# Nanobody recognition of a Nocardioides DUF4242 protein

The target was a DUF4242 domain-containing protein from Nocardioides, or possibly a single domain of it.

Target sequence: MSRGLPDSDRPGPPYVPRIDTIREHQVFLVERYQPGATLADVRASVARLDALRSQHGTVRHVSSTLVPREEAVFALFVADSVDAVIRLNRAAGLQVDRVVTGVYLTAGAHVEGVP

Starting nanobody, 122 residues numbered sequentially along the chain: QVQLQESGGGLVQAGGSLRLSCAASGRSLSDYRAGWFRQAPGKEREFVAAVSWDGGRTYNADSVKGRFTISRDNAKNTVSLQMNSLKPEDTAVYYCAADIVFLEDGPEAEYWGQGTQVTVSS

Modelled complex:
């Protein structure tokens, strides 16, 4: 359902978020050490994060990637601070092993002046 | 909540050994990466060693590699630090810590013990 904003829905590939529209939010990559984790485990972790979204309005889960050879799940968040990311994950009962900051960029969105 | 209690500190001659132990209560340590930090007089607290929740990975500060060995026993809800080849510069209060997160500006932890003094005399 629309959330009341024009084009407020998550943009598809042609509407990758512009740097100007997301510069106030840092991107955080969370690593979880989870030997033997399955896709079902990752889906459960995503469901737990989604269930807490309304209580943690300054942080948003973007994606989770299962990397079995690293015995790890990598989860990407947009947030105002590293503390907000940690609080959300701990509230969801999820370990936070390492957090690094970064810039989220999709192919062609920033470099070629994508509209 | 997790409560952490250290033991095993004391006075030892340089070149000697000590074993620190940390017992947890309230919750199982098997939920957490756990380990040890230390703080020498007039210095900032520094990371010493940590072990993953399942014991599968260990992490050591460069200053203690090859001399200190961390281990855990989840059945006893403990984490231990074997300290060999002790040097006067290892003199510090050693703190057990749980829920350790590696951040870009260094490791931090949610739960802390009260500390145990280790003094290495020359």
């Amino acid at each position: 359902m629309s959330r009341g904003l024009p084009d407020s829905d998550r943009p598809g590939p042609p509407y990758v978020p512009r740097i100007d529209t997301i510069r106030e939010h840092q991107v955080f990559l969370v690593e979880r050490y989870q030997p033997g984790a399955t896709l079902a485990d990752v889906r459960a972790s995503v469901a737990r994060l989604d269930a807490l979204r309304s209580q943690h309005g300054t942080v948003r889960h973007v994606s989770s990637t299962l990397v079995p050879r690293e015995e790890a799940v990598f989860a990407l968040f947009v947030a105002d601070s590293v503390d907000a990311v940690i609080r959300l994950n701990r509230a969801a009962g999820l370990q936070v092993d390492r957090v690094v900051t970064g810039v989220y960029l999709t192919a062609g969105a920033h470099v070629e002046g994508v509209p | 909540q997790v409560q952490l209690q250290e033991s095993g500190g004391g006075l030892v001659q340089a070149g000697g050994s000590l074993r620190l132990s940390c017992a947890a209560s309230g919750r199982s340590l098997s939920d957490y990466r756990a380990g040890w930090f230390r703080q020498a007089p007039g210095k900032e607290r520094e990371f010493v060693a940590a072990v993953s929740w399942d014991g599968g990975r260990t992490y050591n500060a460069d200053s203690v590699k090859g001399r200190f060995t961390i281990s855990r026993d989840n059945a006893k809800n403990t984490v231990s630090l074997q300290m060999n080849s002790l040097k006067p510069e290892d003199t510090a209060v050693y703190y057990c810590a749980a829920d350790i997160v590696f951040l870009e500006d260094g490791p931090e932890a949610e739960y802390w013990g009260q500390g145990t003094q280790v003094t290495v005399s020359s």

The site lay mainly along the target's strands, with help from nearby helices and loops. The nanobody's CDR2 gathered around target Tyr33 and reached Glu70 and Glu71, while CDR1 met target Gln95 and Asp97. CDR3 ran beside the target from Val96 to Thr101 and set acidic side chains against its Arg90.

Every structure, contact and outcome here was a computed picture of the interface, and none was measured at the bench. Each mutant was made from the running best, and every swap was in the binder.

1. Leucine in place of Val101, tyrosine in place of Phe102 and leucine in place of Glu104 made predicted affinity fall steeply. The original residues had lined the target from Val96 to Thr101, with Glu104 hydrogen bonding to the latter. Leucine lacks a polar side chain for that role, but the mutant could not be placed reliably, and no single swap could be blamed.

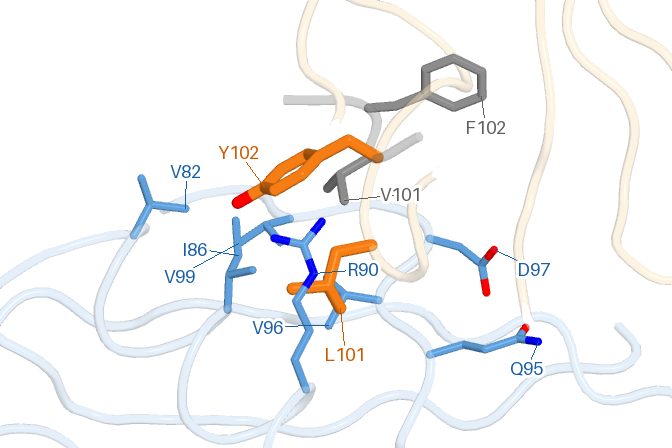
Leucine in place of Val101 and tyrosine in place of Phe102, overlaid on the earlier pose near target Val96, Asp97 and Val99, with old side chains gray, new ones orange and target residues blue. Only one of the repeated predictions is pictured each time, with dashes for its possible hydrogen bonds; some don't hold up in repeat predictions, and the text doesn't count them.

2. With arginine in place of Gly56, isoleucine in place of Leu103 and aspartate in place of Glu104, predicted affinity was higher. Where glycine had only grazed target Tyr33, arginine hydrogen bonded to it and formed a salt bridge with target Glu71. Isoleucine kept target Val99 and added Val82. Aspartate retained the hydrogen bonding to target Thr101 but left Val100, and binder Trp53 lost its packing against target Gln95. The new contacts probably outweighed these losses, and the mutant became the running best.

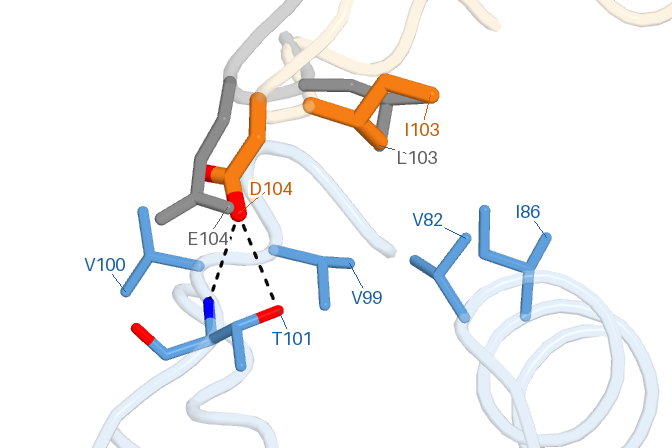
Aspartate in place of Glu104 and isoleucine in place of Leu103, near target Val82, Val99 and Thr101.

3. Glutamine in place of Arg33 raised predicted affinity. It preserved the hydrogen bond to the backbone of target Asp97 while giving up arginine's salt bridge and packing there. Binder Val101 gained contact with target Ile86 and Arg98, so the smaller, neutral residue may have let CDR3 settle closer. This swap was carried forward.

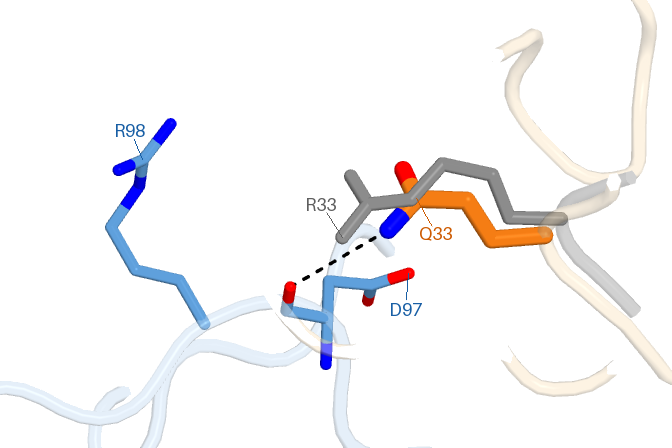
Glutamine in place of Arg33, beside target Asp97 and Arg98.

4. A mutant with arginine in place of Gln33, glutamine in place of Arg56 and lysine in place of Phe102 scored far below the running best. No dependable binding geometry emerged. It undid the previous gain, removed a charge paired with target Glu71, and put a positive side chain where phenylalanine had rested against target Arg98, possibly inviting repulsion.

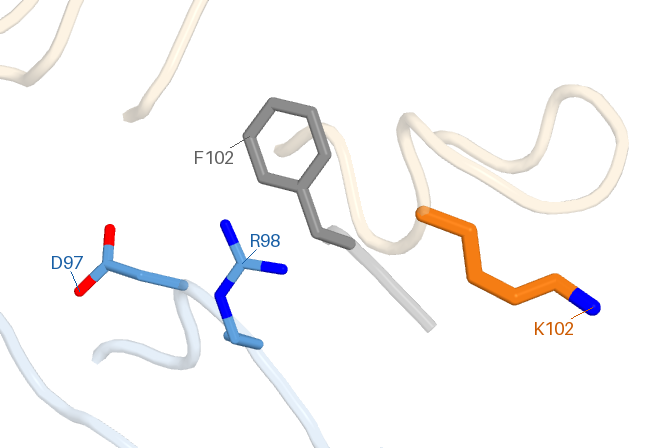
Lysine in place of Phe102, overlaid on the earlier pose near target Asp97 and Arg98.

5. Glycine in place of Asp54, tyrosine in place of Asp99 and tyrosine in place of Phe102 were together predicted to be very harmful. The aspartates had supplied a hydrogen bond to target Tyr33 and a salt bridge to target Arg90, and phenylalanine had lain against target Arg98. Losing the carboxylates was a plausible cause, though the new contacts were uncertain.

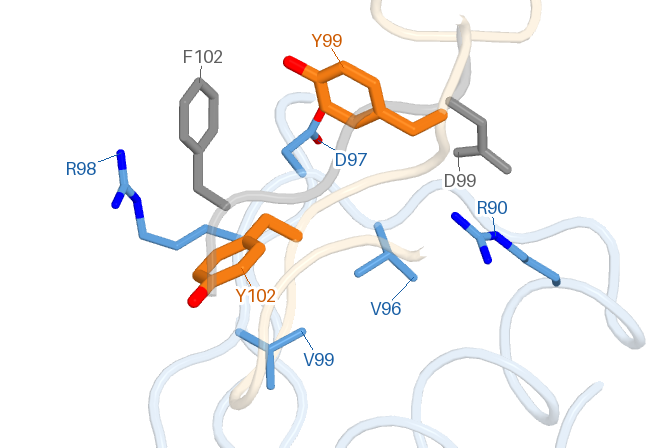
Tyrosines in place of Phe102 and Asp99, overlaid on the earlier pose near target Arg90 and Arg98.

6. Alanine in place of Ser52, phenylalanine in place of Arg56 and serine in place of Asp99 gave much lower predicted affinity. Ser52 had touched target Tyr33, while Arg56 and Asp99 had paired with target Glu71 and Arg90. Removing charges from both loops may explain why the mutant found no convincing position.

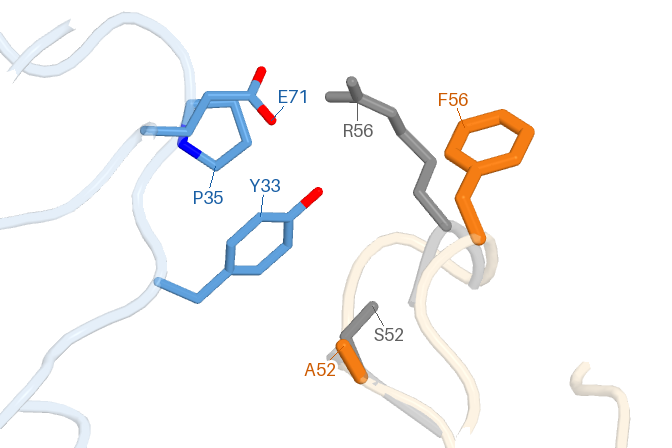
Phenylalanine in place of Arg56 and alanine in place of Ser52, overlaid on the earlier pose near target Tyr33 and Glu71.

7. With asparagine in place of Ser52, glycine in place of Arg56 and asparagine in place of Asp99, predicted affinity fell sharply. Asn99 kept the backbone hydrogen bond to target Arg90 without the salt bridge, and Gly56 lost the bonds to target Tyr33 and Glu71. New hydrogen bonds, from Asn52 to target Asp97 and from binder Trp53 to target Gln95, apparently could not compensate.

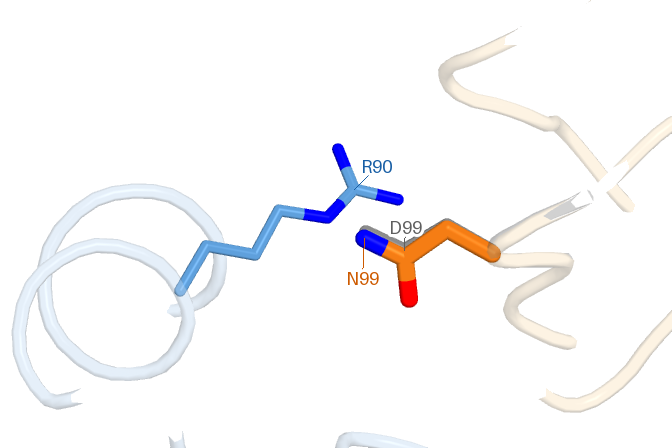
Asparagine in place of Asp99 near target Arg90, with the old binder overlaid on the new pose.

8. Phenylalanine in place of Tyr32 was predicted to be harmless, leaving the design about level. Neither ring made lasting contact with the target, which suggested that this CDR1 hydroxyl mattered little. The running best kept its tyrosine.

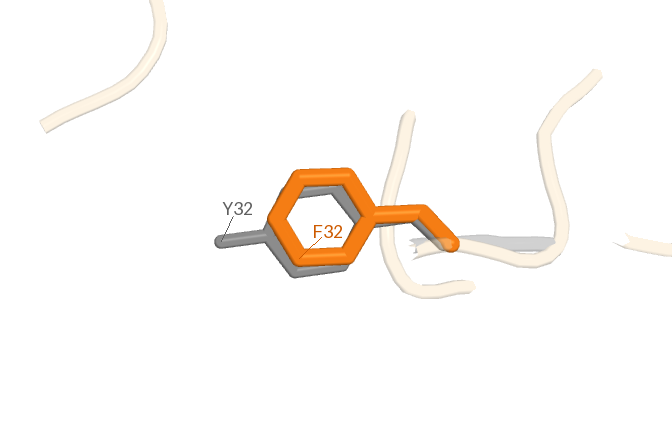
Phenylalanine in place of Tyr32, with no target residue close enough to draw.

9. Glutamine in place of Pro107 was expected to hurt badly. This CDR3 proline had no persistent contact with the target, yet the mutant could not be positioned with confidence. The contacts did not explain the result, although proline restricts the backbone and might have shaped the loop in this particular sequence.

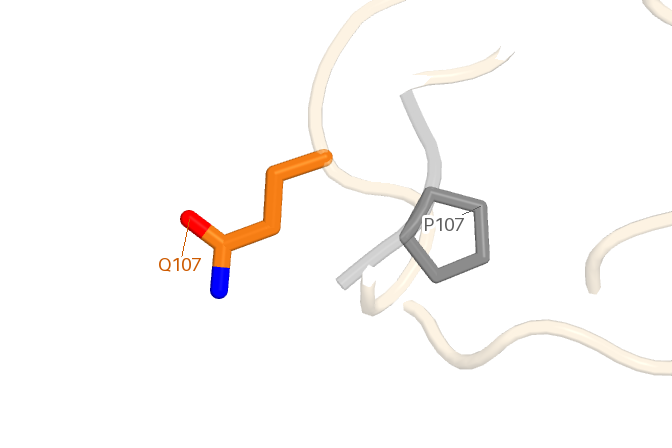
Glutamine in place of Pro107, overlaid on the earlier pose, with no target residue close enough to draw.

10. Arginine in place of Gln33, tryptophan in place of Phe102 and tyrosine in place of Asp104 scored far below the running best. The replaced residues had hydrogen bonded to target Asp97, Val99 and Thr101. Larger side chains may have crowded this strand, but there was no trustworthy structure to confirm it.

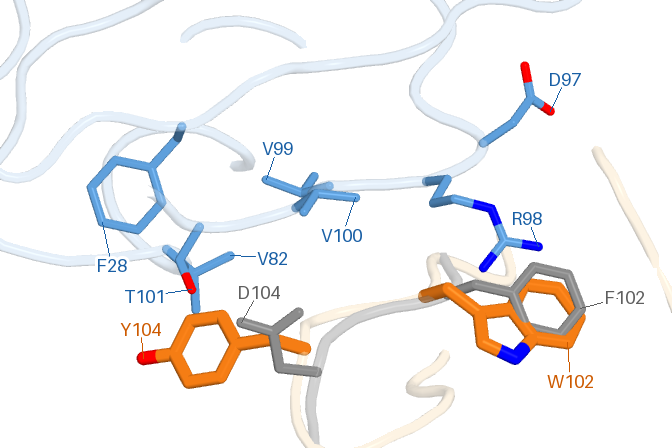
Tryptophan in place of Phe102 and tyrosine in place of Asp104, overlaid on the earlier pose along target Asp97 to Thr101.

11. Serine in place of Arg57 caused a large fall in predicted affinity. Arginine had lain against target Tyr33 and hydrogen bonded to the backbone of target Glu70. Serine scarcely reached the tyrosine, and binder Arg56 also lost its hydrogen bond to it. The long, positive side chain thus seemed to suit this aromatic and acidic patch and to steady its neighbour.

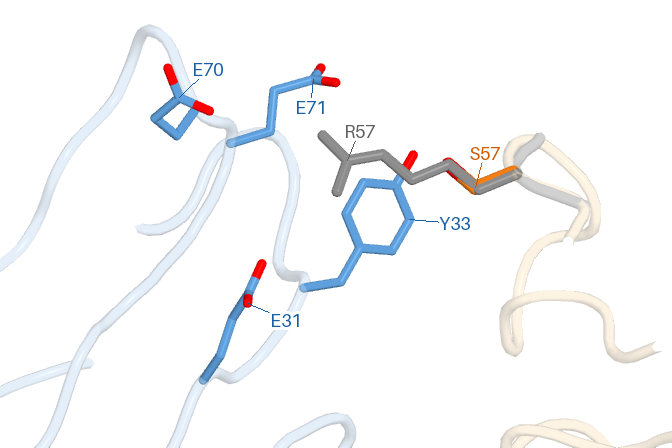
Serine in place of Arg57, near target Glu31, Tyr33, Glu70 and Glu71.

12. With threonine in place of Ser28, valine in place of Ile100 and glutamine in place of Pro107, predicted affinity rose. Before and after, positions 28 and 107 made no regular contact, and position 100 only brushed target Val96 and Asp97. The effect was probably indirect: binder Ile103 gained packing against target Ile86, and binder Asp104 paired its backbone with that of target Val99, while binder Val101 left target Ile86 and Arg98. All three swaps entered the running best, including the glutamine that had fared so poorly alone.

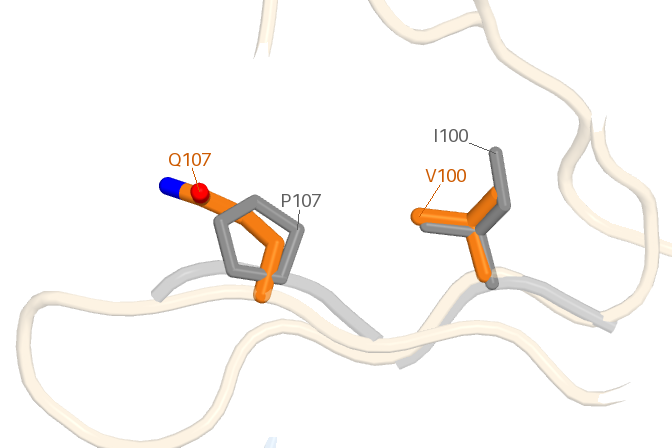
Valine in place of Ile100 and glutamine in place of Pro107, with no target residue close enough to draw.

13. Aspartate in place of Ser52, valine in place of Phe102 and arginine in place of Ile103 were predicted to be strongly harmful. Asp52 hardly met target Tyr33, whereas Val102 kept phenylalanine's partners. Arg103 exchanged packing against target Ile86 for a salt bridge with target Asp83, and binder Asp104 lost its backbone bond to target Val99. Although binder Glu108 also gained a salt bridge, with target Arg90, added charge pairs seemed a poor substitute for close fit.

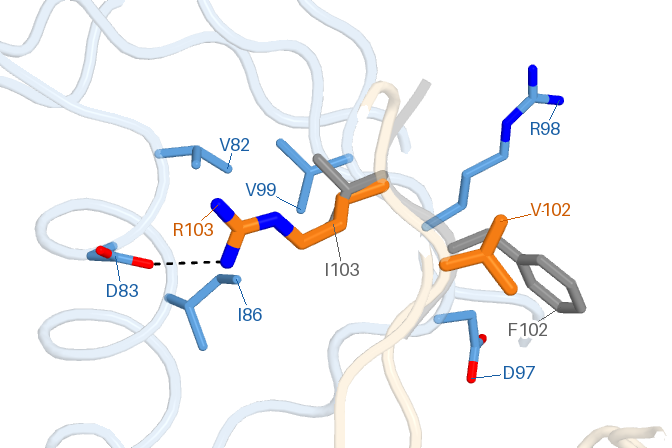
Valine in place of Phe102 and arginine in place of Ile103, near target Val82, Asp83, Ile86 and Arg98.

14. Arginine in place of Gln33, arginine in place of Trp53 and glycine in place of Glu110 lowered predicted affinity. Arg33 added packing against target Asp97. Arg53 still hydrogen bonded to the backbone of target Tyr33 but leaned on target Gln95 instead, and Gly110 gave up the packing and salt bridge with target Arg90. Any of the three swaps could have contributed.

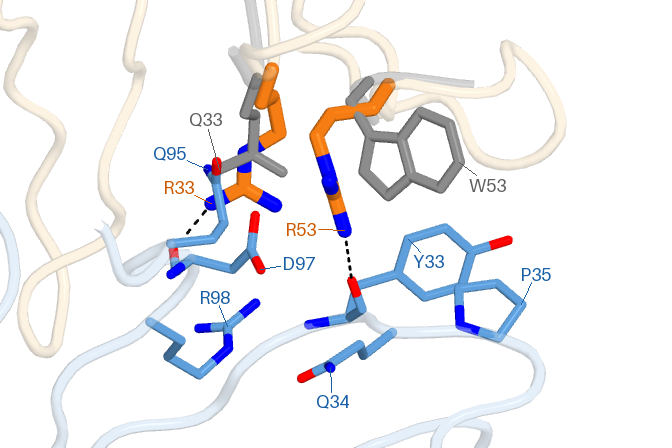
Arginines in place of Trp53 and Gln33, near target Tyr33, Gln95 and Asp97.

15. Glutamine in place of Phe102 scored below the running best. Backbone hydrogen bonds to target Asp97 and Val99 survived, as did packing against target Arg98, so no lost partner accounted for the decline. A flat phenyl ring may simply have covered the arginine better than a flexible, polar chain.

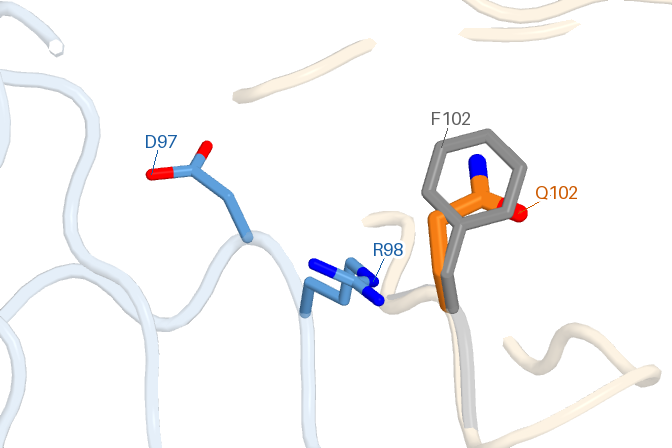
Glutamine in place of Phe102, beside target Asp97 and Arg98.

16. Phenylalanine in place of Asp54, tyrosine in place of Val100 and histidine in place of Val101 were expected to hurt greatly. Phenylalanine could not reproduce aspartate's side-chain hydrogen bonding to target Tyr33, and the other rings replaced compact valines near target Val96. Crowding was possible, but the arrangement of the complex remained unresolved.

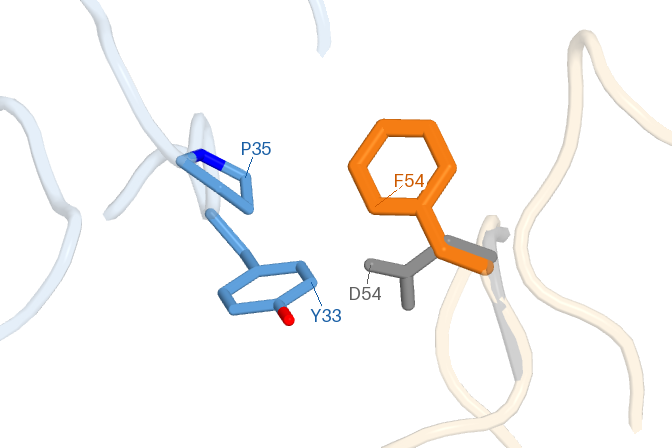
Phenylalanine in place of Asp54, overlaid on the earlier pose near target Tyr33 and Pro35.

17. For asparagine in place of Ser52, asparagine in place of Asp54 and isoleucine in place of Val100, predicted affinity was far lower. Ser52 and Asp54 had both sat against target Tyr33, while the valine had only skimmed target Val96 and Asp97. No reliable fit was found, hinting that even modest changes could upset the CDR2 cluster, the shape of CDR3, or both.

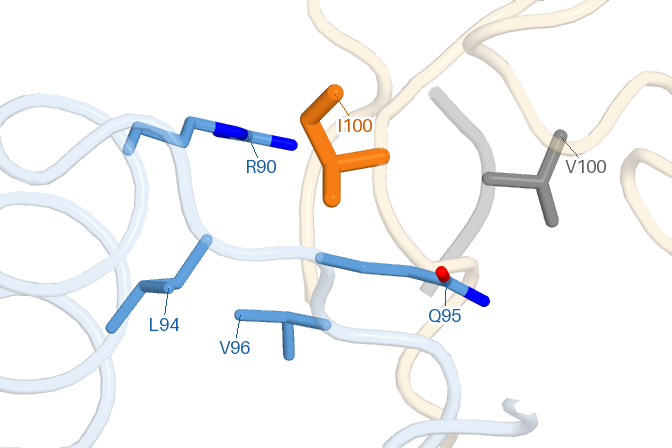
Isoleucine in place of Val100, overlaid on the earlier pose near target Arg90, Gln95 and Val96.

18. Asparagine in place of Gln33, leucine in place of Val100 and tryptophan in place of Phe102 sent predicted affinity down steeply. Asn33 still hydrogen bonded to target Asp97, but no longer to its backbone. Leucine stayed marginal, tryptophan kept phenylalanine's partners, and binder Trp53 gained contact with target Gln95. These shifts explained little, though shorter reach at 33 or extra bulk at 102 may have mattered.

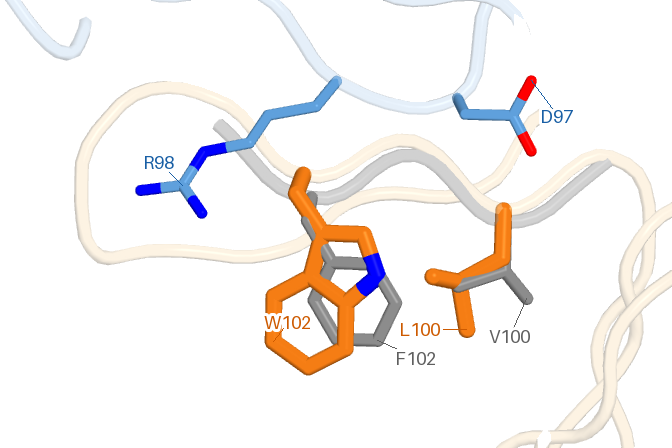
Tryptophan in place of Phe102 and leucine in place of Val100 near target Asp97 and Arg98, with the old binder overlaid on the new pose.

19. A mutant with isoleucine in place of Ser52, glutamine in place of Tyr59 and glycine in place of Asp104 scored far below the running best. Ile52 touched target Asp97 as well as Tyr33, and Gln59 lost a faint contact with target Arg98. Gly104 kept the backbone pairing with target Val99 but lost the hydrogen bonds and packing at target Thr101, a likely part of the cost.

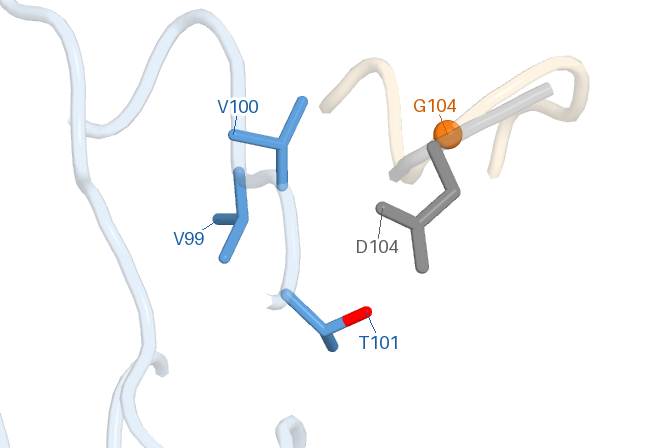
Glycine in place of Asp104, beside target Val99, Val100 and Thr101.

The best design overall was mutant 12, whose predicted affinity was far higher than that of the start and whose interface was modelled with confidence. It carried Thr28, Gln33, Arg56, Val100, Ile103, Asp104 and Gln107.

Final sequence: QVQLQESGGGLVQAGGSLRLSCAASGRTLSDYQAGWFRQAPGKEREFVAAVSWDGRRTYNADSVKGRFTISRDNAKNTVSLQMNSLKPEDTAVYYCAADVVFIDDGQEAEYWGQGTQVTVSS

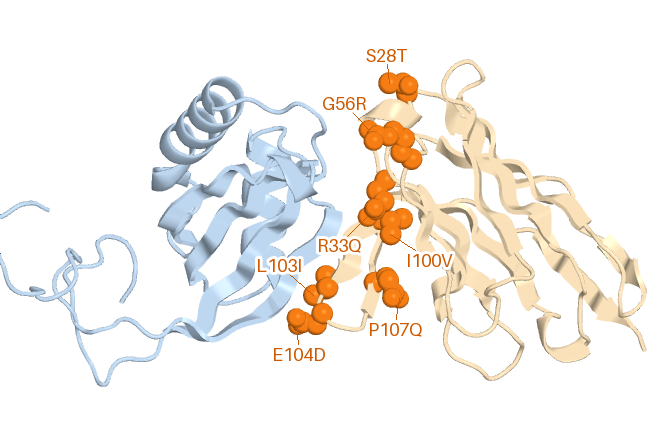
The final complex, with the target pale blue, the binder pale orange and side chains that differ from the start as orange spheres.

The predictions favored a CDR2 that enclosed target Tyr33 with a small Ser52, an aromatic Trp53 and a hydrogen-bonding Asp54. Arginines at binder positions 56 and 57 paired with target Glu71, and the one at 57 also reached target Glu31 and the backbone of Glu70. In CDR1, glutamine was preferred to arginine at position 33, facing the backbone of target Asp97.

In CDR3, they favored backbone pairing with target Asp97 and Val99, supported by well-matched side chains: valine at 101 against target Val96, phenylalanine at 102 against target Arg98, isoleucine at 103 against target Val82 and Ile86, and aspartate at 104 bonding to target Thr101. Acidic residues at binder positions 99 and 110 held target Arg90.

At the interface, single swaps argued most directly against serine at 57 and glutamine at 102. Combined swaps argued less precisely against removing the charges facing target Glu71 and Arg90, altering positions 52 and 54, or adding bulky rings along CDR3. An extra salt bridge did not guarantee higher predicted affinity, and a residue away from the contacts, such as Gln107, had to be judged together with the swaps that accompanied it.